# Fitting a nanobody to an XRE family transcriptional regulator

The site on this target, an XRE family transcriptional regulator from Hyphomicrobiales, poses a mixed chemical problem. One stretch is rich in alanine and offers little beyond methyl groups and backbone. Beside it, a helix sets leucines among charged side chains. A binder has to cover the nonpolar surface while giving the nearby polar groups partners to replace the water they lose.

Target sequence: MLTTGNQLRAARGLVAMAQEALAAAAGVHVNTIRKMEAHAAGVITSPAHIVLKVQLALEAAGVEFLNHGRPGVRLQGGQSRHEGGESHDQA

Starting nanobody (VHH): EVQLVESGGGLVQPGRSLTLSCAASGFTVSDYHTGWYRQAPGKQRELVAAIRGGQTAYADSVKGRFTISRDNAKNSIYLQMNSLRPEDTALYYCARGSGSGGGGQTVWGQGTQVTVSS

The two are predicted to dock like this:
């Protein structure tokens, strides 16, 4: 689950979303995203329904949140990896 | 085998109500974050409402007008949309998000069109 400010910032980076785009996708004001990320390594203190909206918007964009005692983020399934526009293991 | 099928969209006048339904198969809806998203032409897709367990959440633009609910016996989720406005016009999608330990791919339905117009 989404728990820390740095986890949120990492998730946005994985799917290349600006804070304003995430706010619009989650149905919140951009300052809500800024406040959540400002917690950095600390726990986000926003209300639970706000955190759920932001998490679900990022999951809809292709993020998977991990939290079995070790908070993390990764891309969902293998199909989305090419959308980063990156050189892959190519010849 | 995991499928989501939306229904209930249509053309309605401003101020009226509409109920969207989403029938799920291949998974149990109560085990996942599930919700409704919408996309108007030229705009990014946005979350409208979500449900997991007893917790619900709504986009700020629909709070007080829309209600998400779940019927576990029919393995379905619903969106009651009241006081509809022209800006609610969009293609509405049902989606399954993460499950109980986190993780998993988001699965989308095909969408149902809602048009609010005089």
């Amino acid at each position: 689950m989404l728990t820390t400010g740095n986890q949120l910032r990492a998730a946005r980076g994985l799917v290349a979303m600006a804070q304003e785009a995430l706010a619009a996708a989650a149905g919140v004001h951009v300052n809500t995203i800024r406040k959540m990320e400002a917690h950095a390594a600390g726990v986000i203190t926003s209300p639970a329904h706000i955190v759920l909206k932001v998490q679900l918007a990022l999951e809809a964009a292709g993020v998977e949140f991990l939290n079995h005692g070790r908070p993390g983020v990764r891309l969902q399934g293998g199909q989305s990896r090419h959308e980063g526009g990156e050189s892959h293991d190519q010849a | 085998e995991v499928q989501l099928v939306e229904s209930g969209g249509g053309l309605v006048q401003p101020g009226r109500s509409l109920t969207l339904s989403c029938a799920a198969s291949g998974f149990t809806v109560s085990d996942y974050h599930t919700g409704w998203y919408r996309q108007a032409p030229g705009k990014q897709r946005e979350l409208v409402a979500a449900i997991r367990g007893g917790q619900t959440a709504y986009a700020d633009s629909v709070k007080g007008r829309f209600t998400i609910s779940r019927d576990n016996a029919k393995n379905s989720i619903y969106l009651q949309m009241n006081s509809l406005r022209p800006e609610d016009t969009a293609l509405y999608y049902c989606a399954r998000g993460s499950g109980s330990g986190g993780g998993g791919q988001t699965v989308w339905g095909q969408g149902t069109q809602v048009t609010v117009s005089s």

All structures and outcomes here come from computation, and none has been checked by experiment. Residues are numbered sequentially along each chain, not by an antibody scheme. Each round changes the binder and compares the result with the incumbent, the best design so far.

## Round 1

Problem: What does His33Asn, in CDR1, do to the starting design?

Solution: The change is computed to be strongly favorable, and Asn33 is carried forward. Histidine and asparagine both rest against the target's Leu52 and Leu56, so the contacts do not explain the gain. Asparagine may simply fit beside these leucines more easily than the imidazole ring does.

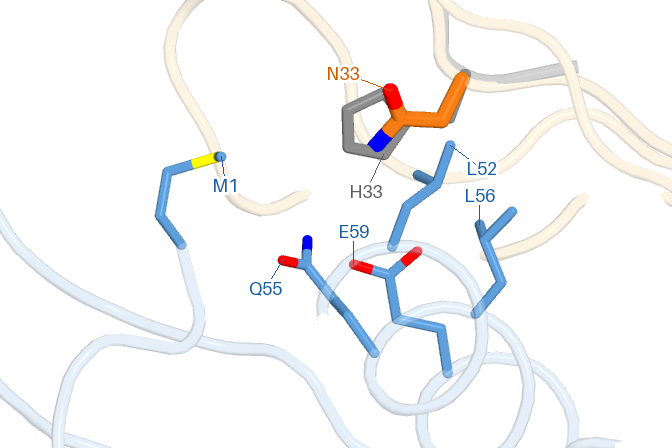
His33Asn near target Leu52 and Leu56, with the old side chain in gray, the new one in orange and target residues in blue. In every panel, a dashed line is a polar contact in that particular model; the description keeps to bonds found in a majority of the models.

## Round 2

Problem: How does the incumbent respond to Ala59Glu in CDR2 together with Thr106His in CDR3?

Solution: The pair is computed to be strongly unfavorable and is dropped. In the incumbent, Ala59 grazes target Gly27 and Lys53, while Thr106 hydrogen-bonds to target Gln76 and the backbone of target Glu59. The variant cannot be placed reliably on the target. Losing the threonine hydroxyl is a plausible cost, but the two changes cannot be separated.

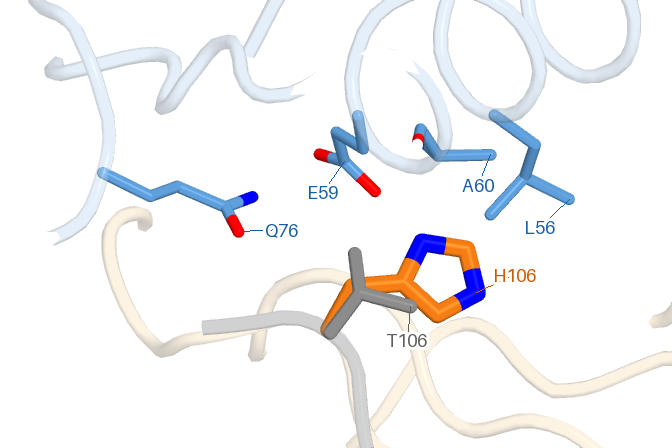
Thr106His, shown with target Glu59, Ala60 and Gln76.

## Round 3

Problem: What follows from combining Arg52Tyr and Tyr58Ser in CDR2 with Gly103Leu in CDR3?

Solution: The computed effect is strongly unfavorable, so the incumbent stays. Beforehand, binder Arg52 only brushes target Leu52, binder Gly103 skims target Glu64 and Phe65, and the backbone of binder Tyr58 hydrogen-bonds to target Lys53. No trustworthy arrangement emerges for the variant, which leaves the cause open.

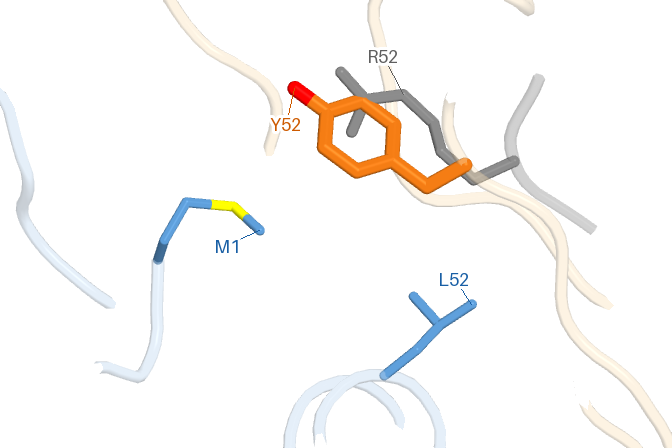
Arg52Tyr beside target Met1 and Leu52.

## Round 4

Problem: How does Arg52Val, in CDR2, fare alone?

Solution: It is computed to be strongly unfavorable and is not kept. Valine sits against target Leu52 more fully than arginine does, and binder Gln44 gains contact with target Ala21. However, binder Tyr37 loses its hydrogen bond to the backbone of target Leu56, and binder Ala50 and Gln55 lose their packing against target Leu52 and Ala48, respectively. A closer nonpolar contact seems to come at the expense of the surrounding fit.

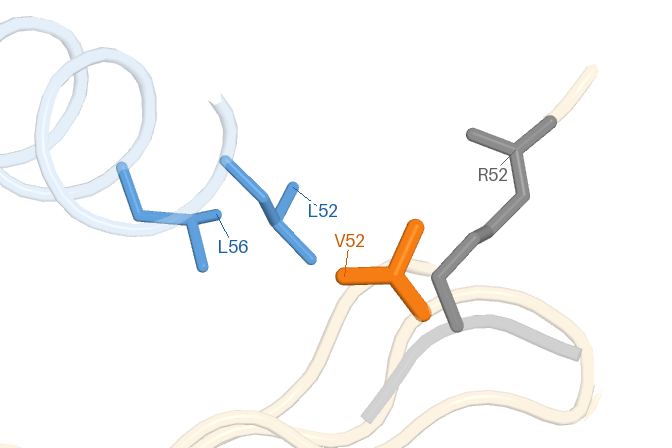
Arg52Val with target Leu52 and Leu56.

## Round 5

Problem: What is the joint effect of Gln55Asn and Ala59Asn in CDR2 and Gly101Asn in CDR3?

Solution: Together they are computed to be favorable, and all three enter the incumbent. Binder Asn59 settles against target Gly27, which alanine hardly reaches. The shorter Asn55 gives up glutamine's contacts with target Ala48 and His49, including a hydrogen bond to the Ala48 backbone, and just grazes target Leu52. Position 101 trades a backbone hydrogen bond to target His68 for a faint contact with target Asn67. Position 59 may supply the gain, but this round does not isolate it.

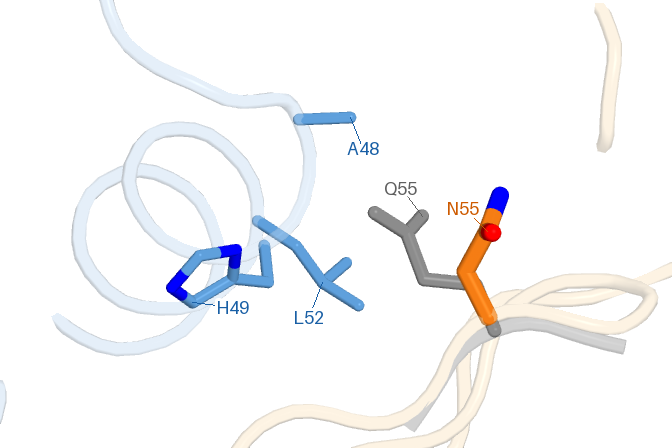
Gln55Asn near target Ala48, His49 and Leu52.

## Round 6

Problem: What happens when CDR2 takes both Ala57Val and Asn59His?

Solution: This combination is computed to be favorable and becomes the incumbent. Val57 keeps alanine's contacts with target His49 and Lys53 and extends to Leu52, a natural partner for its methyl groups. His59 stays against target Gly27 and adds a hydrogen bond to the backbone of target Ala24, a useful handle where side chains offer so little.

Elsewhere, binder Gln44 gains packing with target Ala21, binder Asn33 leaves target Leu52, and binder Tyr37 loses its hydrogen bond and packing with target Leu56. The gains apparently outweigh these losses.

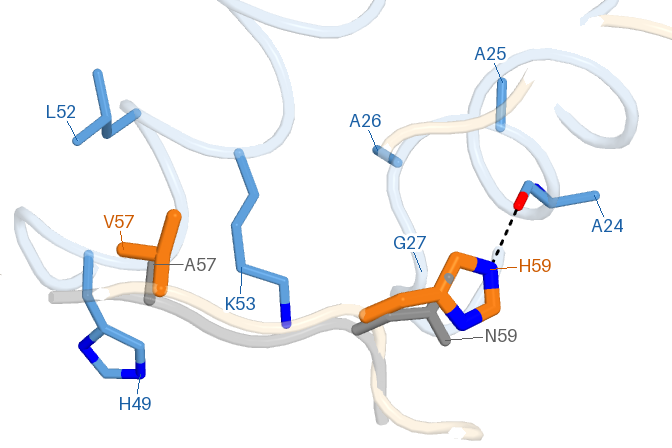
Ala57Val and Asn59His with target Ala24, Gly27, His49, Leu52 and Lys53.

## Round 7

Problem: With Val57 in place, what does His59Ala do?

Solution: The return to alanine is computed to be strongly unfavorable, and His59 stays. The hydrogen bond to target Ala24 disappears, leaving only glancing contact with target Gly27 and Lys53. This single change shows that histidine matters in the incumbent, probably because it both reaches the target backbone and bonds to it.

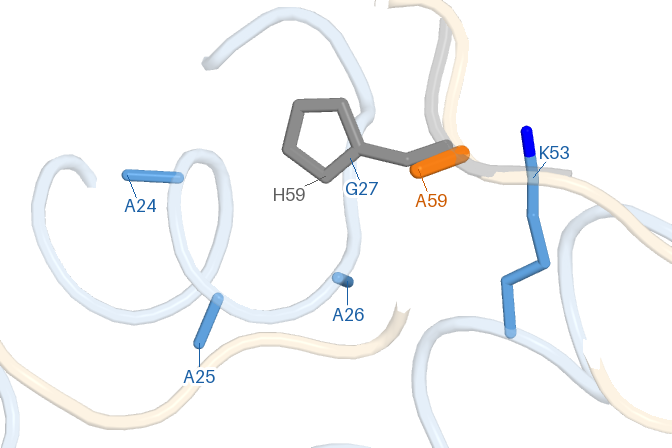
His59Ala beside target Ala24, Gly27 and Lys53.

## Round 8

Problem: How do His59Ile in CDR2 and Gly103Arg in CDR3 compare with the incumbent?

Solution: They are computed to be strongly unfavorable, and neither is retained. The modelled complex is too uncertain to show new contacts. Isoleucine's side chain cannot reproduce histidine's hydrogen bond to target Ala24, which may account for some of the loss. The effect of arginine near target Glu64 and Phe65 remains unknown.

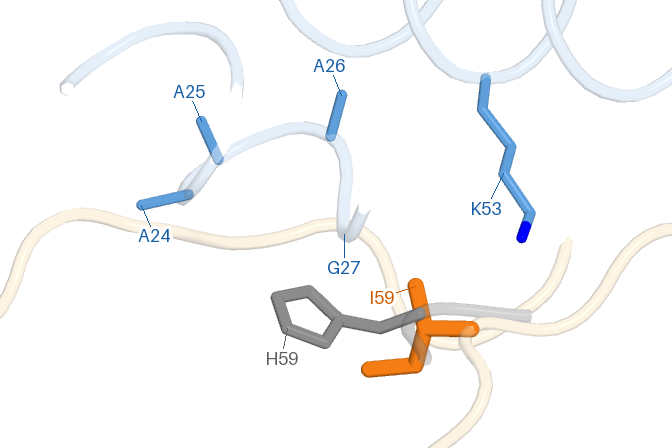
His59Ile with target Ala24 through Gly27 and Lys53.

## Round 9

Problem: What is the result of His59Leu by itself?

Solution: Leucine is computed to be strongly unfavorable, leaving the incumbent in place. It is close to histidine in size, but its side chain has no polar group to offer the backbone of target Ala24. The variant has no dependable binding geometry to inspect, yet the outcome suggests that bulk beside target Gly27 is not enough.

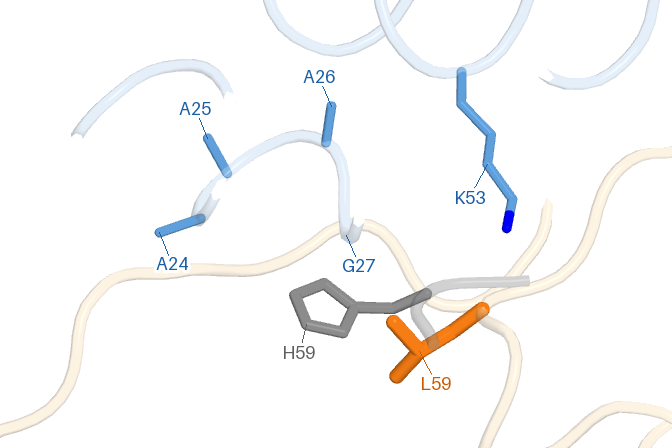
His59Leu near target Ala24, Gly27 and Lys53.

## Round 10

Problem: What does Gly104His, in CDR3, do?

Solution: It is computed to be about neutral, and the incumbent keeps Gly104. Glycine's backbone hydrogen bond to target Glu64 gives way to light contact between histidine and target Glu64 and Gln76. That bond may contribute little, perhaps because water can satisfy the same groups.

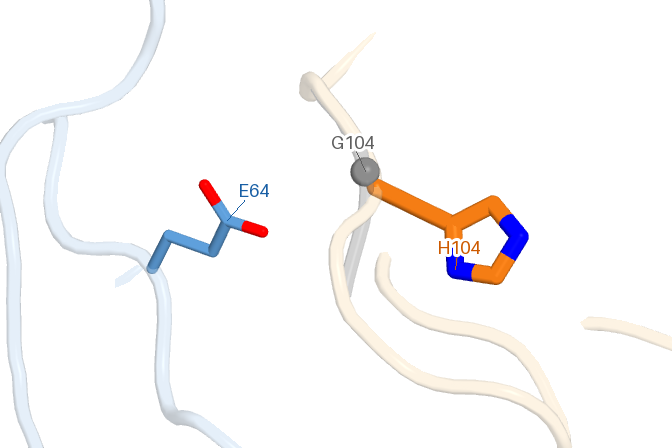
Gly104His beside target Glu64.

## Round 11

Problem: How does the design fare with Gly97Asp and Thr106Tyr, both in CDR3?

Solution: A strongly unfavorable effect is computed, and both changes are discarded. With no reliable placement for the variant, any explanation rests on the incumbent. There, binder Gly97 lies at the edge of target Glu59, so aspartate could bring like charges together. Tyrosine is also unlikely to reproduce the short-reach hydrogen bonds from threonine to target Glu59 and Gln76. Either change could be responsible.

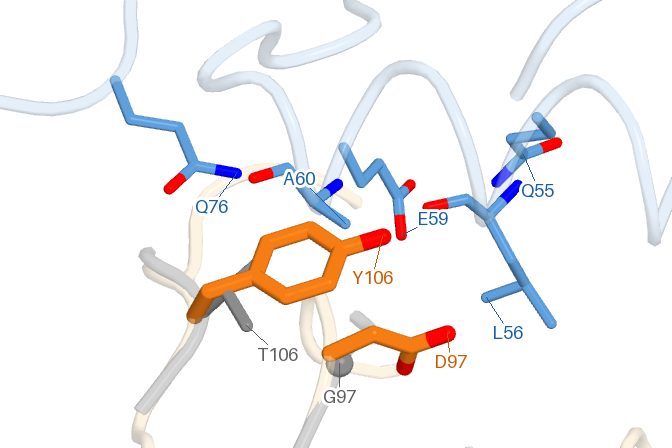
Thr106Tyr and Gly97Asp laid onto the earlier design's pose, near target Leu56, Glu59 and Gln76.

## Round 12

Problem: What comes of Asn33Met in CDR1?

Solution: The computed outcome is essentially unchanged, so Asn33 remains. Methionine keeps the contact with target Leu56 and also reaches Leu52, while binder Gln105 loses contact with target Gly77. A flexible nonpolar chain appears acceptable beside these leucines, but the extra contact brings no net advantage.

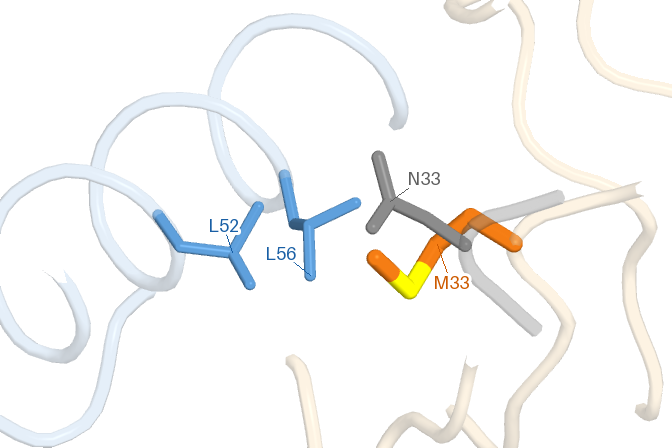
Asn33Met with target Leu52 and Leu56.

## Round 13

Problem: What is the effect of Asn33Ile in CDR1 combined with Gly104Leu in CDR3?

Solution: The two are computed to be unfavorable and are left behind. Ile33 lies against target Leu56 just as asparagine does. Leu104 loses the backbone hydrogen bond to target Glu64, but histidine loses it too without a penalty, so the contacts do not explain the decline. An awkward fit of either branched side chain is possible.

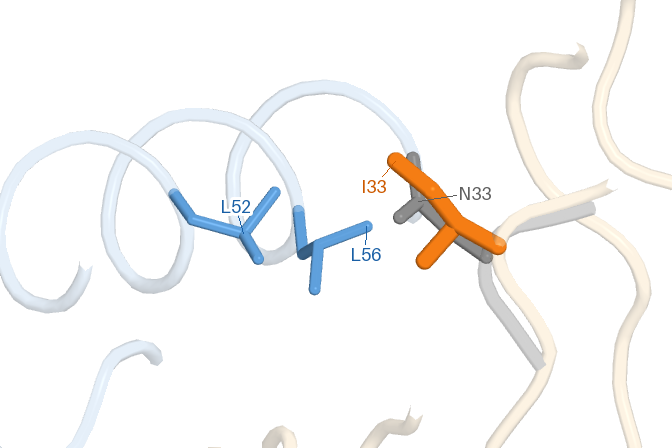
Asn33Ile next to target Leu52 and Leu56.

## Round 14

Problem: What happens when Asn33Met is paired with His59Met?

Solution: This variant is computed to be strongly unfavorable, and the incumbent stands. Its position on the target is unresolved. Since Asn33Met alone is about neutral, His59Met is the likely cause. Methionine has ample reach but is a poor substitute for histidine as a hydrogen-bond partner to target Ala24.

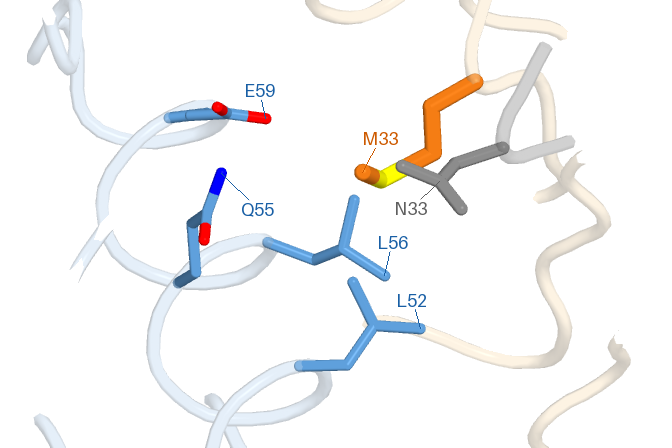
Asn33Met among target Leu52, Gln55, Leu56 and Glu59.

## Round 15

Problem: How do Ser98Gly, Gly104Thr and Thr106Pro act together in CDR3?

Solution: The set is computed to be strongly unfavorable and is not adopted. Binder position 98 loses its hydrogen bond to target Glu59. Position 104 loses its bond to target Glu64 and only brushes target Gln76. Pro106 still rests on that glutamine, but it has neither a hydroxyl nor a backbone NH, and threonine's bonds to target Glu59 and Gln76 vanish. Dismantling this polar network probably explains the result, though each change's share is unknown.

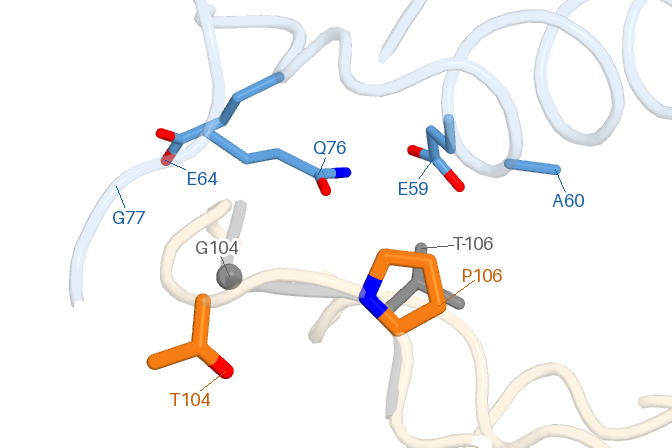
Thr106Pro and Gly104Thr with target Glu59, Glu64 and Gln76.

## Round 16

Problem: What do two aromatic changes, Asn33Tyr in CDR1 and Val57Phe in CDR2, produce?

Solution: Their computed effect is unfavorable, so Asn33 and Val57 stay. Tyr33 touches target Leu52 as well as Leu56, and binder Gly104 gains a backbone hydrogen bond to target Gln76. Phe57 holds on to target His49 and Leu52 but loses Lys53. One or both rings may fit this helix surface less well than the smaller side chains they replace.

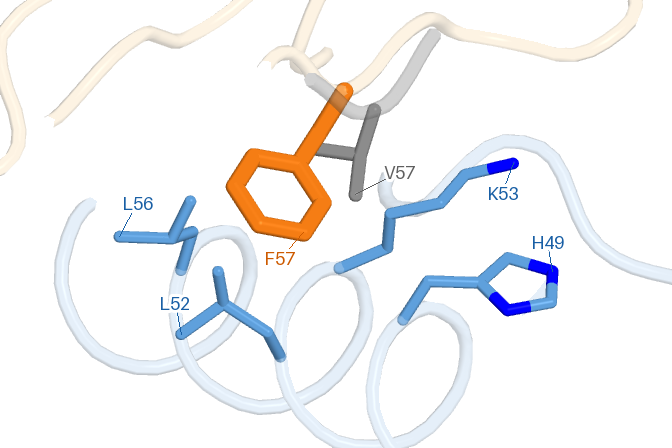
Val57Phe near target His49, Leu52, Lys53 and Leu56.

## Round 17

Problem: How does Val57Asp, in CDR2, affect the design?

Solution: Aspartate is computed to be strongly unfavorable, and valine is retained. In the incumbent, Val57 nestles against target His49, Leu52 and Lys53. The lysine might seem to invite an acidic partner, but no convincing complex is predicted. A likely reason is that aspartate removes nonpolar packing and puts a charge where shedding water is costly.

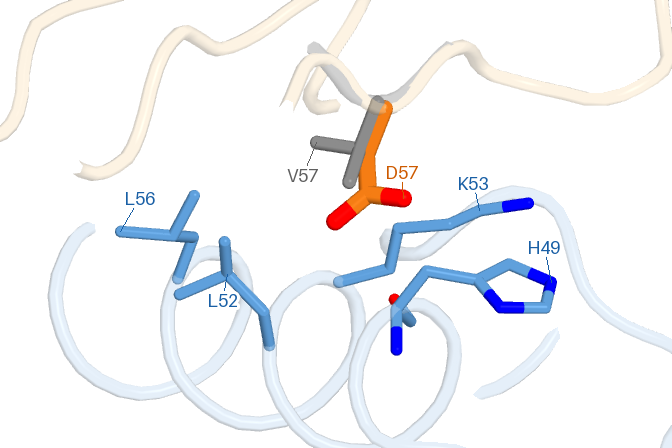
Val57Asp laid onto the earlier design's pose, with target His49, Leu52 and Lys53.

## Round 18

Problem: What does Gly104Asn do in CDR3?

Solution: The change is computed to be neither favorable nor unfavorable, and Gly104 is kept. Asparagine loses the backbone hydrogen bond to target Glu64 and only skims that residue and target Gln76. This echoes Gly104His and supports the inference that the bond is dispensable.

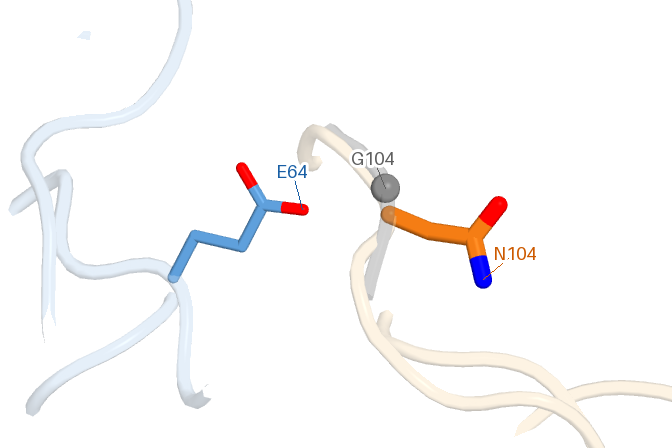
Gly104Asn next to target Glu64.

## Round 19

Problem: What results from Tyr58Trp together with His59Glu in CDR2?

Solution: The pairing is computed to be strongly unfavorable, and the incumbent holds. Binder Tyr58 bonds to target Lys53 through its backbone, which tryptophan could in principle do too. A charged glutamate, however, cannot donate a hydrogen bond to the backbone of target Ala24. The other results at position 59 cast suspicion on it, but the variant's geometry is uncertain and tryptophan may contribute.

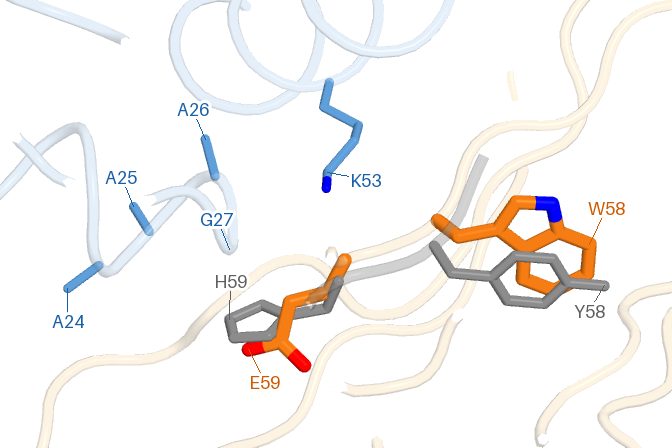
His59Glu and Tyr58Trp with target Ala24, Gly27 and Lys53.

## The resulting design

The best design overall is the incumbent from round 6. It differs from the start by His33Asn, Gln55Asn, Ala57Val, Ala59His and Gly101Asn. Together these changes are computed to be strongly favorable, and the interface is predicted with confidence.

Final sequence: EVQLVESGGGLVQPGRSLTLSCAASGFTVSDYNTGWYRQAPGKQRELVAAIRGGNTVYHDSVKGRFTISRDNAKNSIYLQMNSLRPEDTALYYCARGSGSNGGGQTVWGQGTQVTVSS

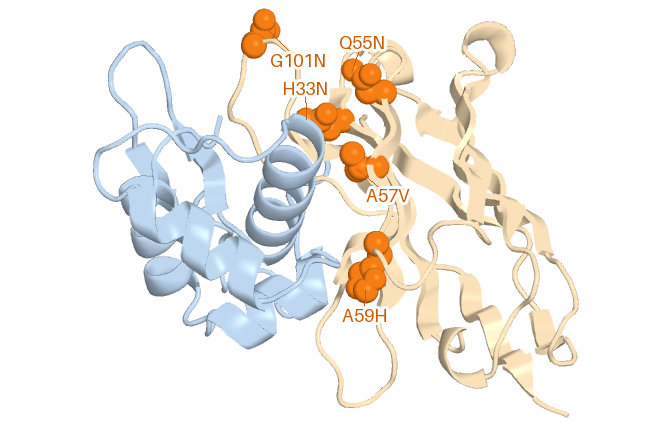
The whole final complex, with the target in pale blue, the binder in pale orange and side chains that differ from the start as orange spheres.

## What this target wants from a binder

Along the target's alanine-rich stretch, the predictions favor hydrogen bonds to the backbone. The binder's framework residues Gln44, Leu47 and Asp60 bond to target Ala21, Ala25 and Gly27, respectively, and its CDR2 residue His59 bonds to target Ala24. Histidine is the preferred side chain at position 59, where alanine and leucine each carry a large computed penalty.

Against the leucine-bearing helix, the predictions favor a compact nonpolar residue such as valine at binder position 57, and asparagine or methionine at position 33. Arginine is preferred to valine at binder position 52 despite its slight direct contact. Target Lys53 is met by a salt bridge from binder Asp60 and by the backbone of binder Tyr58, while binder Tyr37 and Trp108 cover target Ala60.

In CDR3, the predictions favor keeping the small hydroxyl side chains of Ser98 and Thr106, which between them engage target Glu59 and Gln76, although neither is changed alone. Binder position 104 is more permissive, accepting glycine, histidine or asparagine.

The predictions argue against histidine at binder position 33, aspartate at 57 and nonpolar replacements at 59. On the weaker evidence of combined changes, they also disfavor glutamate at 59, aromatic rings at both 33 and 57, and bulky rings or proline at 106.